The starting design is a 75-residue minibinder modelled against the MPN domain of the UPF0758 protein Rpic_2712 from Ralstonia pickettii. All structures are computed, and every change in binding described here is a prediction rather than a measurement.

Target sequence: TFESAQSVKDFLRLTLGHRPHEVFACFFLDVRHRLIAWEELFRGTLTEARVYPREIAKRALHHNAAAVILAHNHPTGNTEPSESDVILTRELCRALAMLDVIVLDHMIVGRNHVYGFLEHGKM

Starting binder sequence: MKIKAKQFQSKDPDLTAVVAILAAEDENGNPYSPQVLTFIIDKEGYTIEHESRRFDTLAEAEKFADDWEREQGAQ

Predicted complex (target, then binder):
């Protein structure tokens, strides 16, 4: 069976949705929201302490990004954001805004579903 | 942004394969710096191998992805 992704959510589902560990990744976008780069930034244990705003900021500045879309997977398959996911997203929005980088959305990726913060009013 | 991804049955009946192409766009909308991502997924649904590779042109990336699909796929 062949499946082809034509959207950001489908790309994320196919590329992150089957990973056995948590992966945090970003789309870096220009002022017109065109893609500059896609990077997997963090791979590791389940602790939130491994996702540092300064590291995301470094990559955003490296790419001269005006905006980012954040993504990470939940290996368990549950795409509902945890309280920690919500807190982290808010901190990243605040930190990046000080550098004139806008967080457009945060996608939580499962095997069969992608949860978007923006469409659910969490941003 | 240019995004394509494809999931298919591997020649090994216990494995599923995914190949994806992602490319940035320059100021004229032309793709540049394309990436090809490849994944092998086991019968329990977990990725057990993955690689990312960059190419100079979209045509080269598409050729690599097509060749990889042919090598891995049951088709």
């Amino acid at each position: 069976t062949f499946e082809s992704a034509q959207s950001v959510k489908d790309f994320l589902r196919l590329t992150l949705g089957h990973r056995p560990h948590e992966v945090f990744a970003c789309f870096f976008l220009d002022v017109r929201h065109r893609l500059i780069a896609w990077e997997e930034l963090f791979r590791g244990t389940l602790t939130e302490a491994r996702v540092y705003p300064r590291e995301i900021a470094k990559r955003a500045l490296h790419h001269n990004a005006a905006a980012v879309i954040l993504a990470h997977n939940h290996p368990t398959g549950n795409t509902e954001p945890s309280e920690s996911d919500v807190i982290l997203t808010r901190e990243l929005c605040r930190a990046l805004a000080m550098l004139d980088v806008i967080v457009l959305d945060h996608m939580i990726v499962g095997r069969n579903h992608v949860y978007g913060f923006l469409e659910h009013g969490k941003m | 942004m240019k995004i394509k991804a494809k999931q298919f049955q591997s020649k090994d009946p216990d494995l599923t394969a995914v190949v994806a192409i992602l490319a940035a766009e320059d100021e004229n909308g032309n793709p540049y710096s394309p990436q090809v991502l490849t994944f092998i997924i086991d019968k329990e649904g977990y990725t057990i191998e993955h690689e990312s590779r960059r190419f100079d042109t979209l045509a080269e990336a598409e050729k690599f992805a097509d060749d990889w699909e042919r090598e891995q796929g049951a088709q």

The binder lays its strands against a target helix, with Ile3, Ala20, Leu22 and Leu37 gathered around the target's Phe11. On one side, binder Leu22 and Ala24 reach target Leu35, Ile36 and Trp38. On the other, binder residues 44 to 47 meet the target's loops, making backbone hydrogen bonds to His18 and Arg111. Each mutant is compared with its parent, the best design up to that point, and all substitutions are in the binder.

Per the model, L37E probably lowers affinity for the target. Leu37, on the third strand, rests against target Phe11. Glutamate gives up that nonpolar contact and brings a negative charge near target Glu40, either of which could be costly. The backbone hydrogen bond from binder Glu25 to target Leu35 also disappears. The parent is kept.

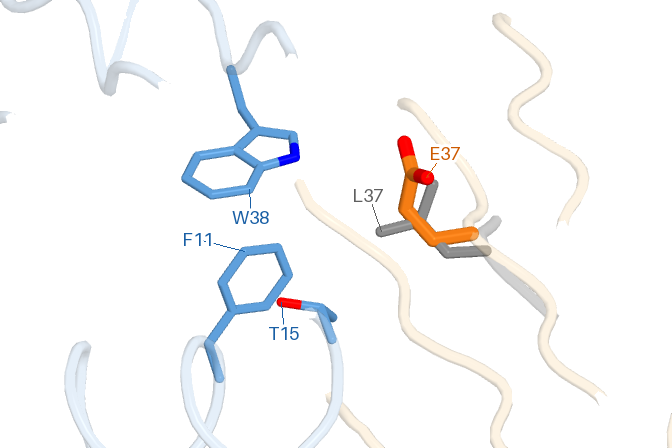
L37E beside target Phe11, Thr15 and Trp38, with the old side chain in gray, the new one in orange and target residues in blue. Dashes in these pictures mark polar contacts in a single prediction; only those that persist from model to model count as bonds in the text.

K2E with E44D is predicted to be strongly unfavorable for binding. In the parent, loop residue Lys2 has no lasting contact with the target, and Glu44 bonds to target Arg111 through its backbone. The mutant cannot be placed reliably, so contacts do not explain the loss. Neither substitution is retained.

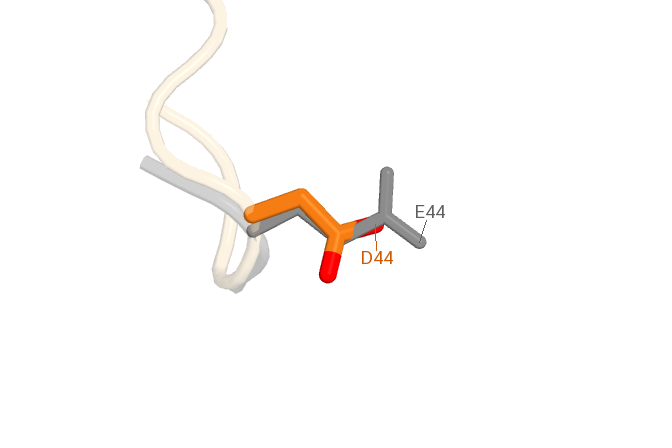
E44D with the mutant laid onto the parent's pose, where no target residue is near enough to be drawn.

For K4E, A5E and L37F together, the model expects binding to fall sharply. On the first strand, Lys4 only grazes the target, while Ala5 pairs backbones with target Ala5 and touches target Leu14. Leu37 meets target Phe11. Added charge or bulk near these nonpolar residues may be disruptive, but no dependable complex emerges, and the set is dropped.

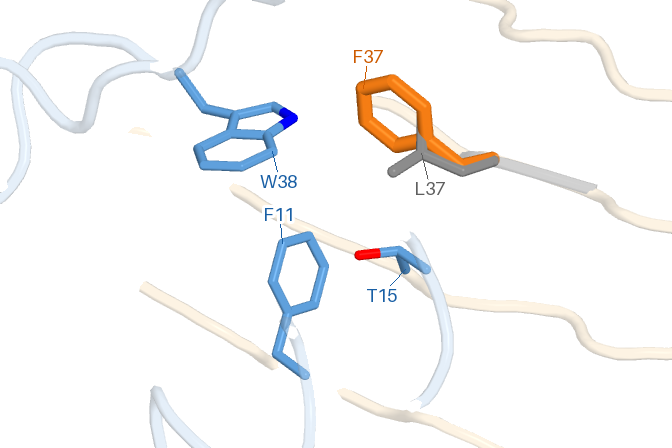
L37F near target Phe11, Thr15 and Trp38, with the mutant laid onto the parent's pose.

Binding is next examined for A5I, E27R and G45A, and the predicted result is a large loss relative to the parent. All three sites make backbone hydrogen bonds in the parent: Ala5 to target Ala5, Glu27 to target Arg34, and Gly45 to target His18 and Arg111. The mutant's placement is uncertain and the cause cannot be isolated. The parent stands.

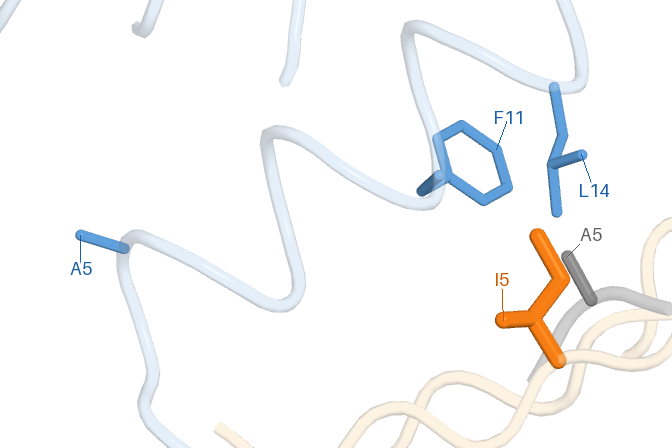
A5I beside target Ala5, Phe11 and Leu14.

According to the model, A5Q probably lowers affinity a great deal. This substitution alone leaves the binder without a trustworthy position on the target, and it is discarded. Since binder Ala5 sits against target Leu14, a long polar side chain is plausibly a poor match for the site.

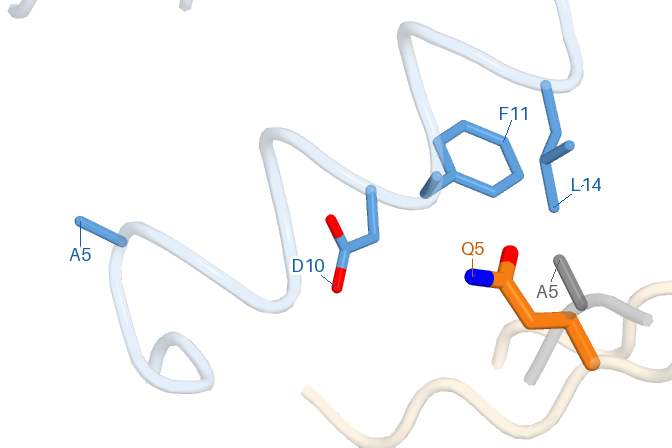
A5Q among target Ala5, Asp10, Phe11 and Leu14.

T47S is predicted to be favorable for binding. Serine, on the fourth strand, preserves the backbone pairing and contact with target His18, but loses threonine's additional hydrogen bond to that backbone and its contact with target Arg19. Meanwhile, binder Leu37 reaches target Thr15 and binder Phe39 reaches Arg19. Removing a methyl group may let the neighboring strand settle closer. This mutant becomes the parent.

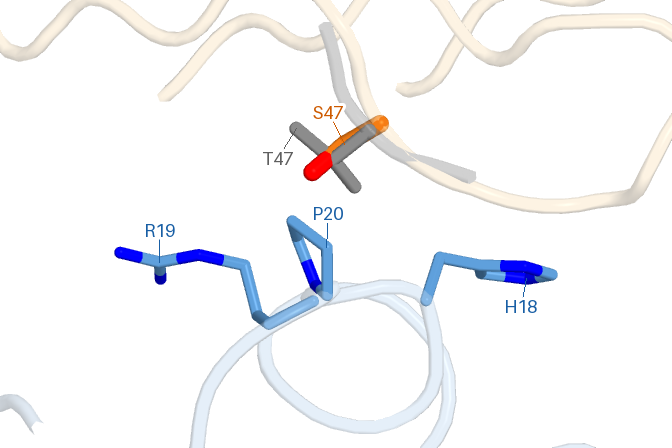
T47S beside target His18, Arg19 and Pro20.

With E25I, G29V and Y32F, the model expects binding to fall. Val29 gains a contact with target Arg34, and Phe32 lies against target Leu35, Ile36 and Ala37, where tyrosine only brushed Ile36. Ile25 loses glutamate's faint contacts. Binder Asp26 and Glu27 also lose their backbone hydrogen bonds to Arg34, so the loop appears to trade polar contacts for nonpolar ones without profit. The set is not kept.

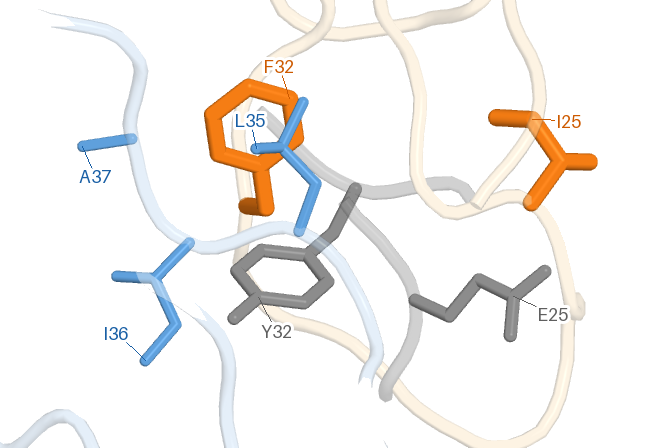
Y32F and E25I near target Leu35, Ile36 and Ala37, with the parent laid onto the mutant's pose.

For the mutant carrying A5V, A24S and L37E, the computed result is a gain in binding over the parent. Val5 keeps alanine's contact with target Leu14 and adds target Asp10. Ser24 gives up contact with target Leu35, but hydrogen bonds to the backbone of target Ile36. Binder Ile3 gains target Val8.

These additions come despite Glu37 shedding leucine's nonpolar contacts and approaching target Glu40, and despite lost hydrogen bonds to target Arg34. Because L37E was unfavorable alone, the other two substitutions may be compensating for it, although neither is tested separately. All three are carried forward.

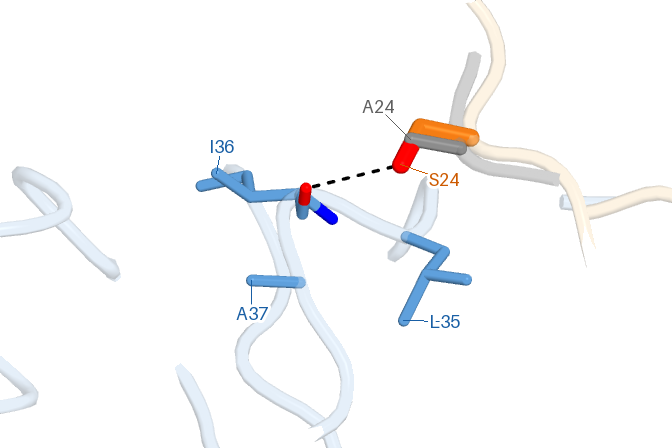
A24S beside target Leu35, Ile36 and Ala37.

In the model, Y46P with S47P probably weakens binding severely. Pro46 still touches target Pro20, but Pro47 contacts target Arg19 instead of pairing with His18. Proline has no backbone NH and fits strands poorly, which may account for this. The binder shifts, losing the hydrogen bond from its Ser24 to target Ile36, though its Arg54 now bonds there. The parent is unchanged.

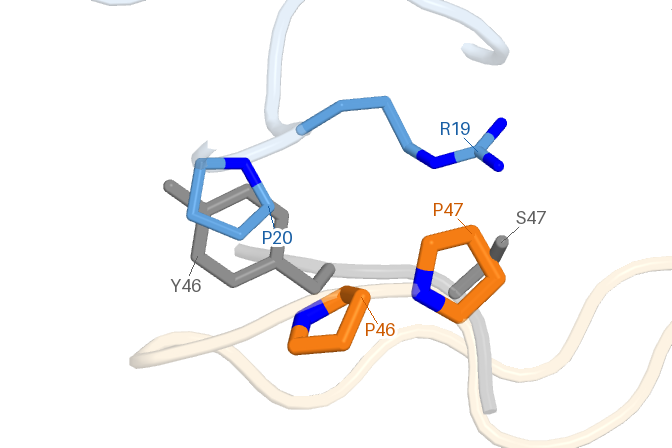
Y46P and S47P near target Arg19 and Pro20, with the parent laid onto the mutant's pose.

G45N is computed to be highly unfavorable for binding. Gly45 holds its backbone against target His18 and Arg111, whereas the asparagine mutant has no reliable docking position. The site may lack room for a side chain or require a backbone shape that glycine adopts most easily. Glycine stays.

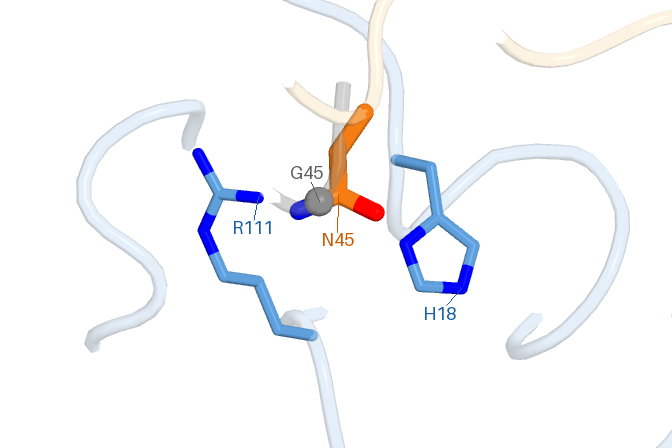
G45N beside target His18 and Arg111.

For K2E with E44D, now made on the current parent, the model expects binding to rise. Lys2 only skimmed target Glu3, but Glu2 lies against target Leu35 and hydrogen bonds to its backbone. Asp44 gives up the backbone bond to target Arg111. The binder shifts: its Val5 moves from target Asp10 and Leu14 to Phe11, its Ile3 replaces Met1 on target Phe27, and its Tyr32 hydrogen bonds to target Asp30.

The same pair was strongly unfavorable in the starting design, so its effect appears to depend on the substitutions acquired since. Both are carried forward.

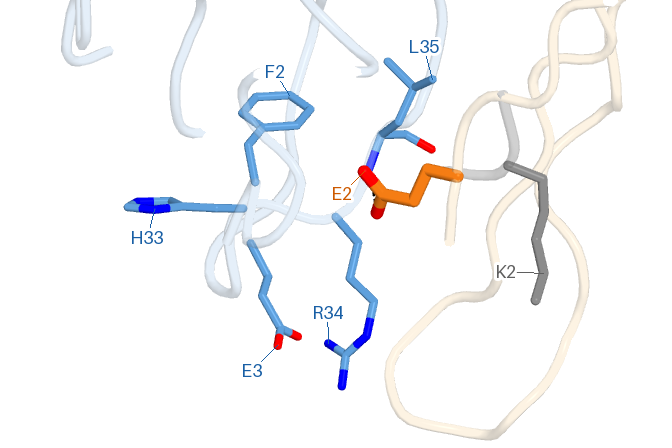
K2E among target Phe2, Glu3, His33, Arg34 and Leu35.

When E2V, Y32F and G45D are examined together, the outcome is a large predicted loss of binding. Valine and phenylalanine lack the groups with which Glu2 and Tyr32 could hydrogen bond to target Leu35 and Asp30, and aspartate displaces the glycine beside target His18. Any of these could contribute, as the complex is too uncertain to interpret. None is kept.

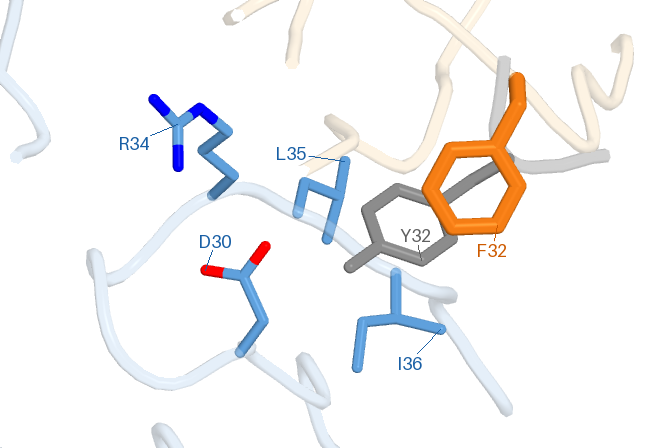
Y32F near target Asp30, Arg34, Leu35 and Ile36, with the mutant laid onto the parent's pose.

The model indicates that E2R, E25P and E37Y together probably reduce affinity greatly. Arg2 leaves target Leu35 for target Phe2 and Glu3, while position 25 remains marginal. Tyr37 removes the like-charge pairing with target Glu40 and hydrogen bonds to the backbone of target Trp38, but loses target Phe11. Binder Tyr32 also parts from target Asp30, and binder Gln35 loses its packing against Trp38. These losses may outweigh the gains, and the parent is retained.

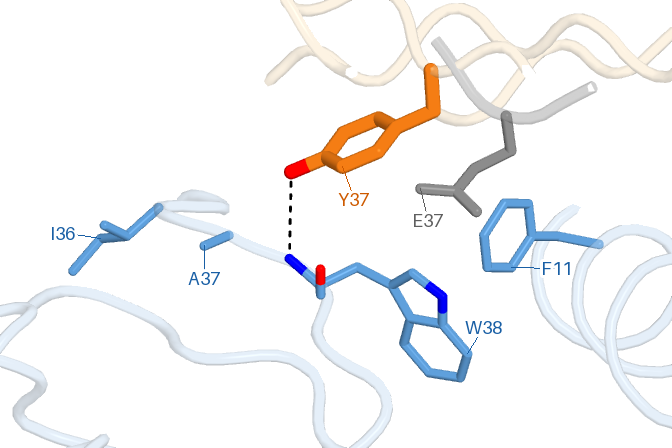
E37Y beside target Phe11, Ile36, Ala37 and Trp38.

I41F with G45D is predicted to be very unfavorable for binding. Both parent residues adjoin target His18, Ile41 through nonpolar contact and Gly45 through its backbone. Enlarging them may crowd that loop, consistent with G45N, but the model finds no convincing arrangement in which to check this. The pair is dropped.

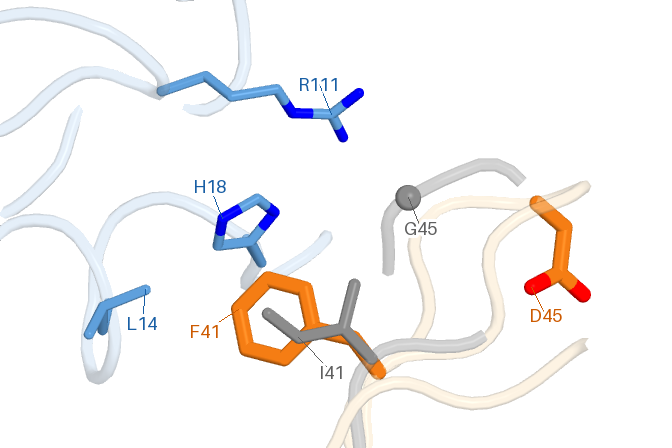
I41F and G45D near target Leu14, His18 and Arg111, with the mutant laid onto the parent's pose.

For E37T with R54H, the model expects binding to drop steeply. Glu37 lies against target Phe11 and Trp38 despite its charge, whereas the shorter threonine only grazes Thr15 and Trp38. On the fifth strand, Arg54 forms a salt bridge with target Glu39. Histidine, shorter and mostly uncharged, touches target Ala37 instead. Either loss could matter, and neither substitution is adopted.

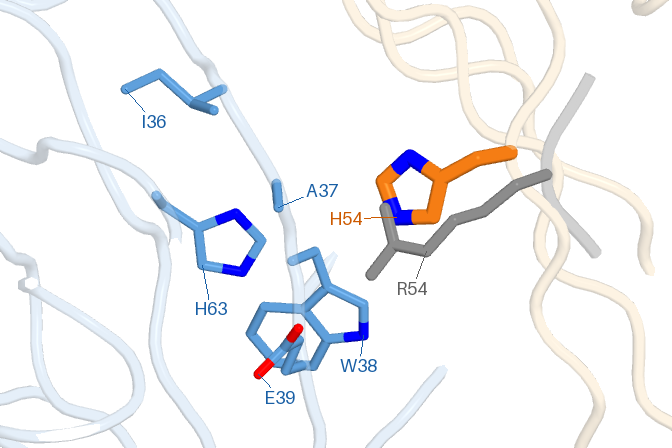
R54H among target Ile36, Ala37, Trp38, Glu39 and His63.

Binding is examined for E2M, and the prediction is a large loss relative to the parent. Methionine has roughly the reach of glutamate but lacks its carboxylate, and the binder can no longer be positioned with confidence. This suggests that, in this parent, the hydrogen bond to target Leu35 matters beyond simple nonpolar contact. Glu2 remains.

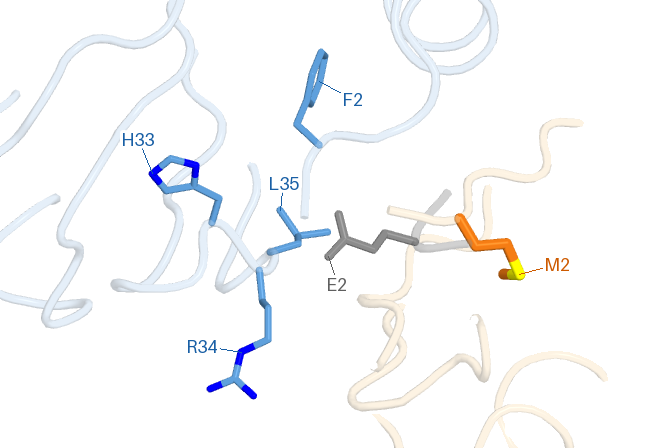
E2M beside target Phe2, His33, Arg34 and Leu35.

Per the model, Y32L with Q35I probably lowers affinity substantially. Tyr32 hydrogen bonds to target Asp30, and Gln35 to the backbone of target Trp38, and each also rests against its partner. The aliphatic replacements have no polar side-chain groups, a plausible cause, though the mutant yields no reliable structure of the complex. The parent is kept.

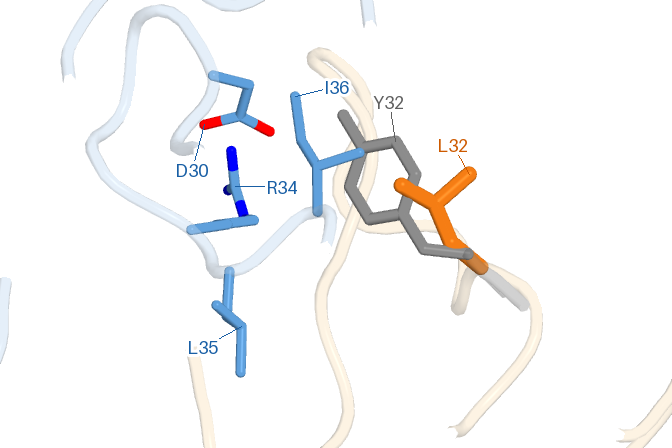
Y32L near target Asp30, Arg34, Leu35 and Ile36, with the mutant laid onto the parent's pose.

The best design overall carries K2E, A5V, A24S, L37E, E44D and T47S. Its interface is confidently modelled, and its predicted binding is far better than that of the starting design.

Final binder sequence: MEIKVKQFQSKDPDLTAVVAILASEDENGNPYSPQVETFIIDKDGYSIEHESRRFDTLAEAEKFADDWEREQGAQ

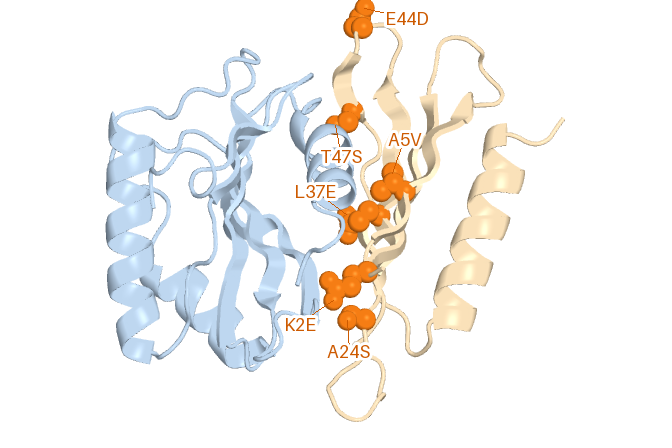
The final complex, with the target in pale blue, the binder in pale orange and side chains that differ from the start as orange spheres.

The predictions favor a nonpolar cluster around target Phe11, supplied by binder Ile3, Val5, Ala20 and Leu22, with Phe39 covering target Leu14 and Thr15. Position 5 accommodates alanine or valine, but glutamine is disfavored. At the target's His18 loop, the model prefers glycine at binder position 45 and serine over threonine at 47, with the backbone free to pair. Side chains at 45 and prolines in this strand are best avoided.

Along the target's other flank, the favored side chains combine packing with polar bonds: binder Glu2 at target Leu35, Tyr32 at Asp30 and Gln35 at Trp38, alongside a salt bridge from Arg54 to Glu39. Only Glu2 among these is tested alone, but mutants that replace these residues in the final design all bind far worse in the model. Binder Glu37 is tolerated near target Glu40 without being shown to help, and its effect, like that of K2E with E44D, has to be judged within the surrounding sequence.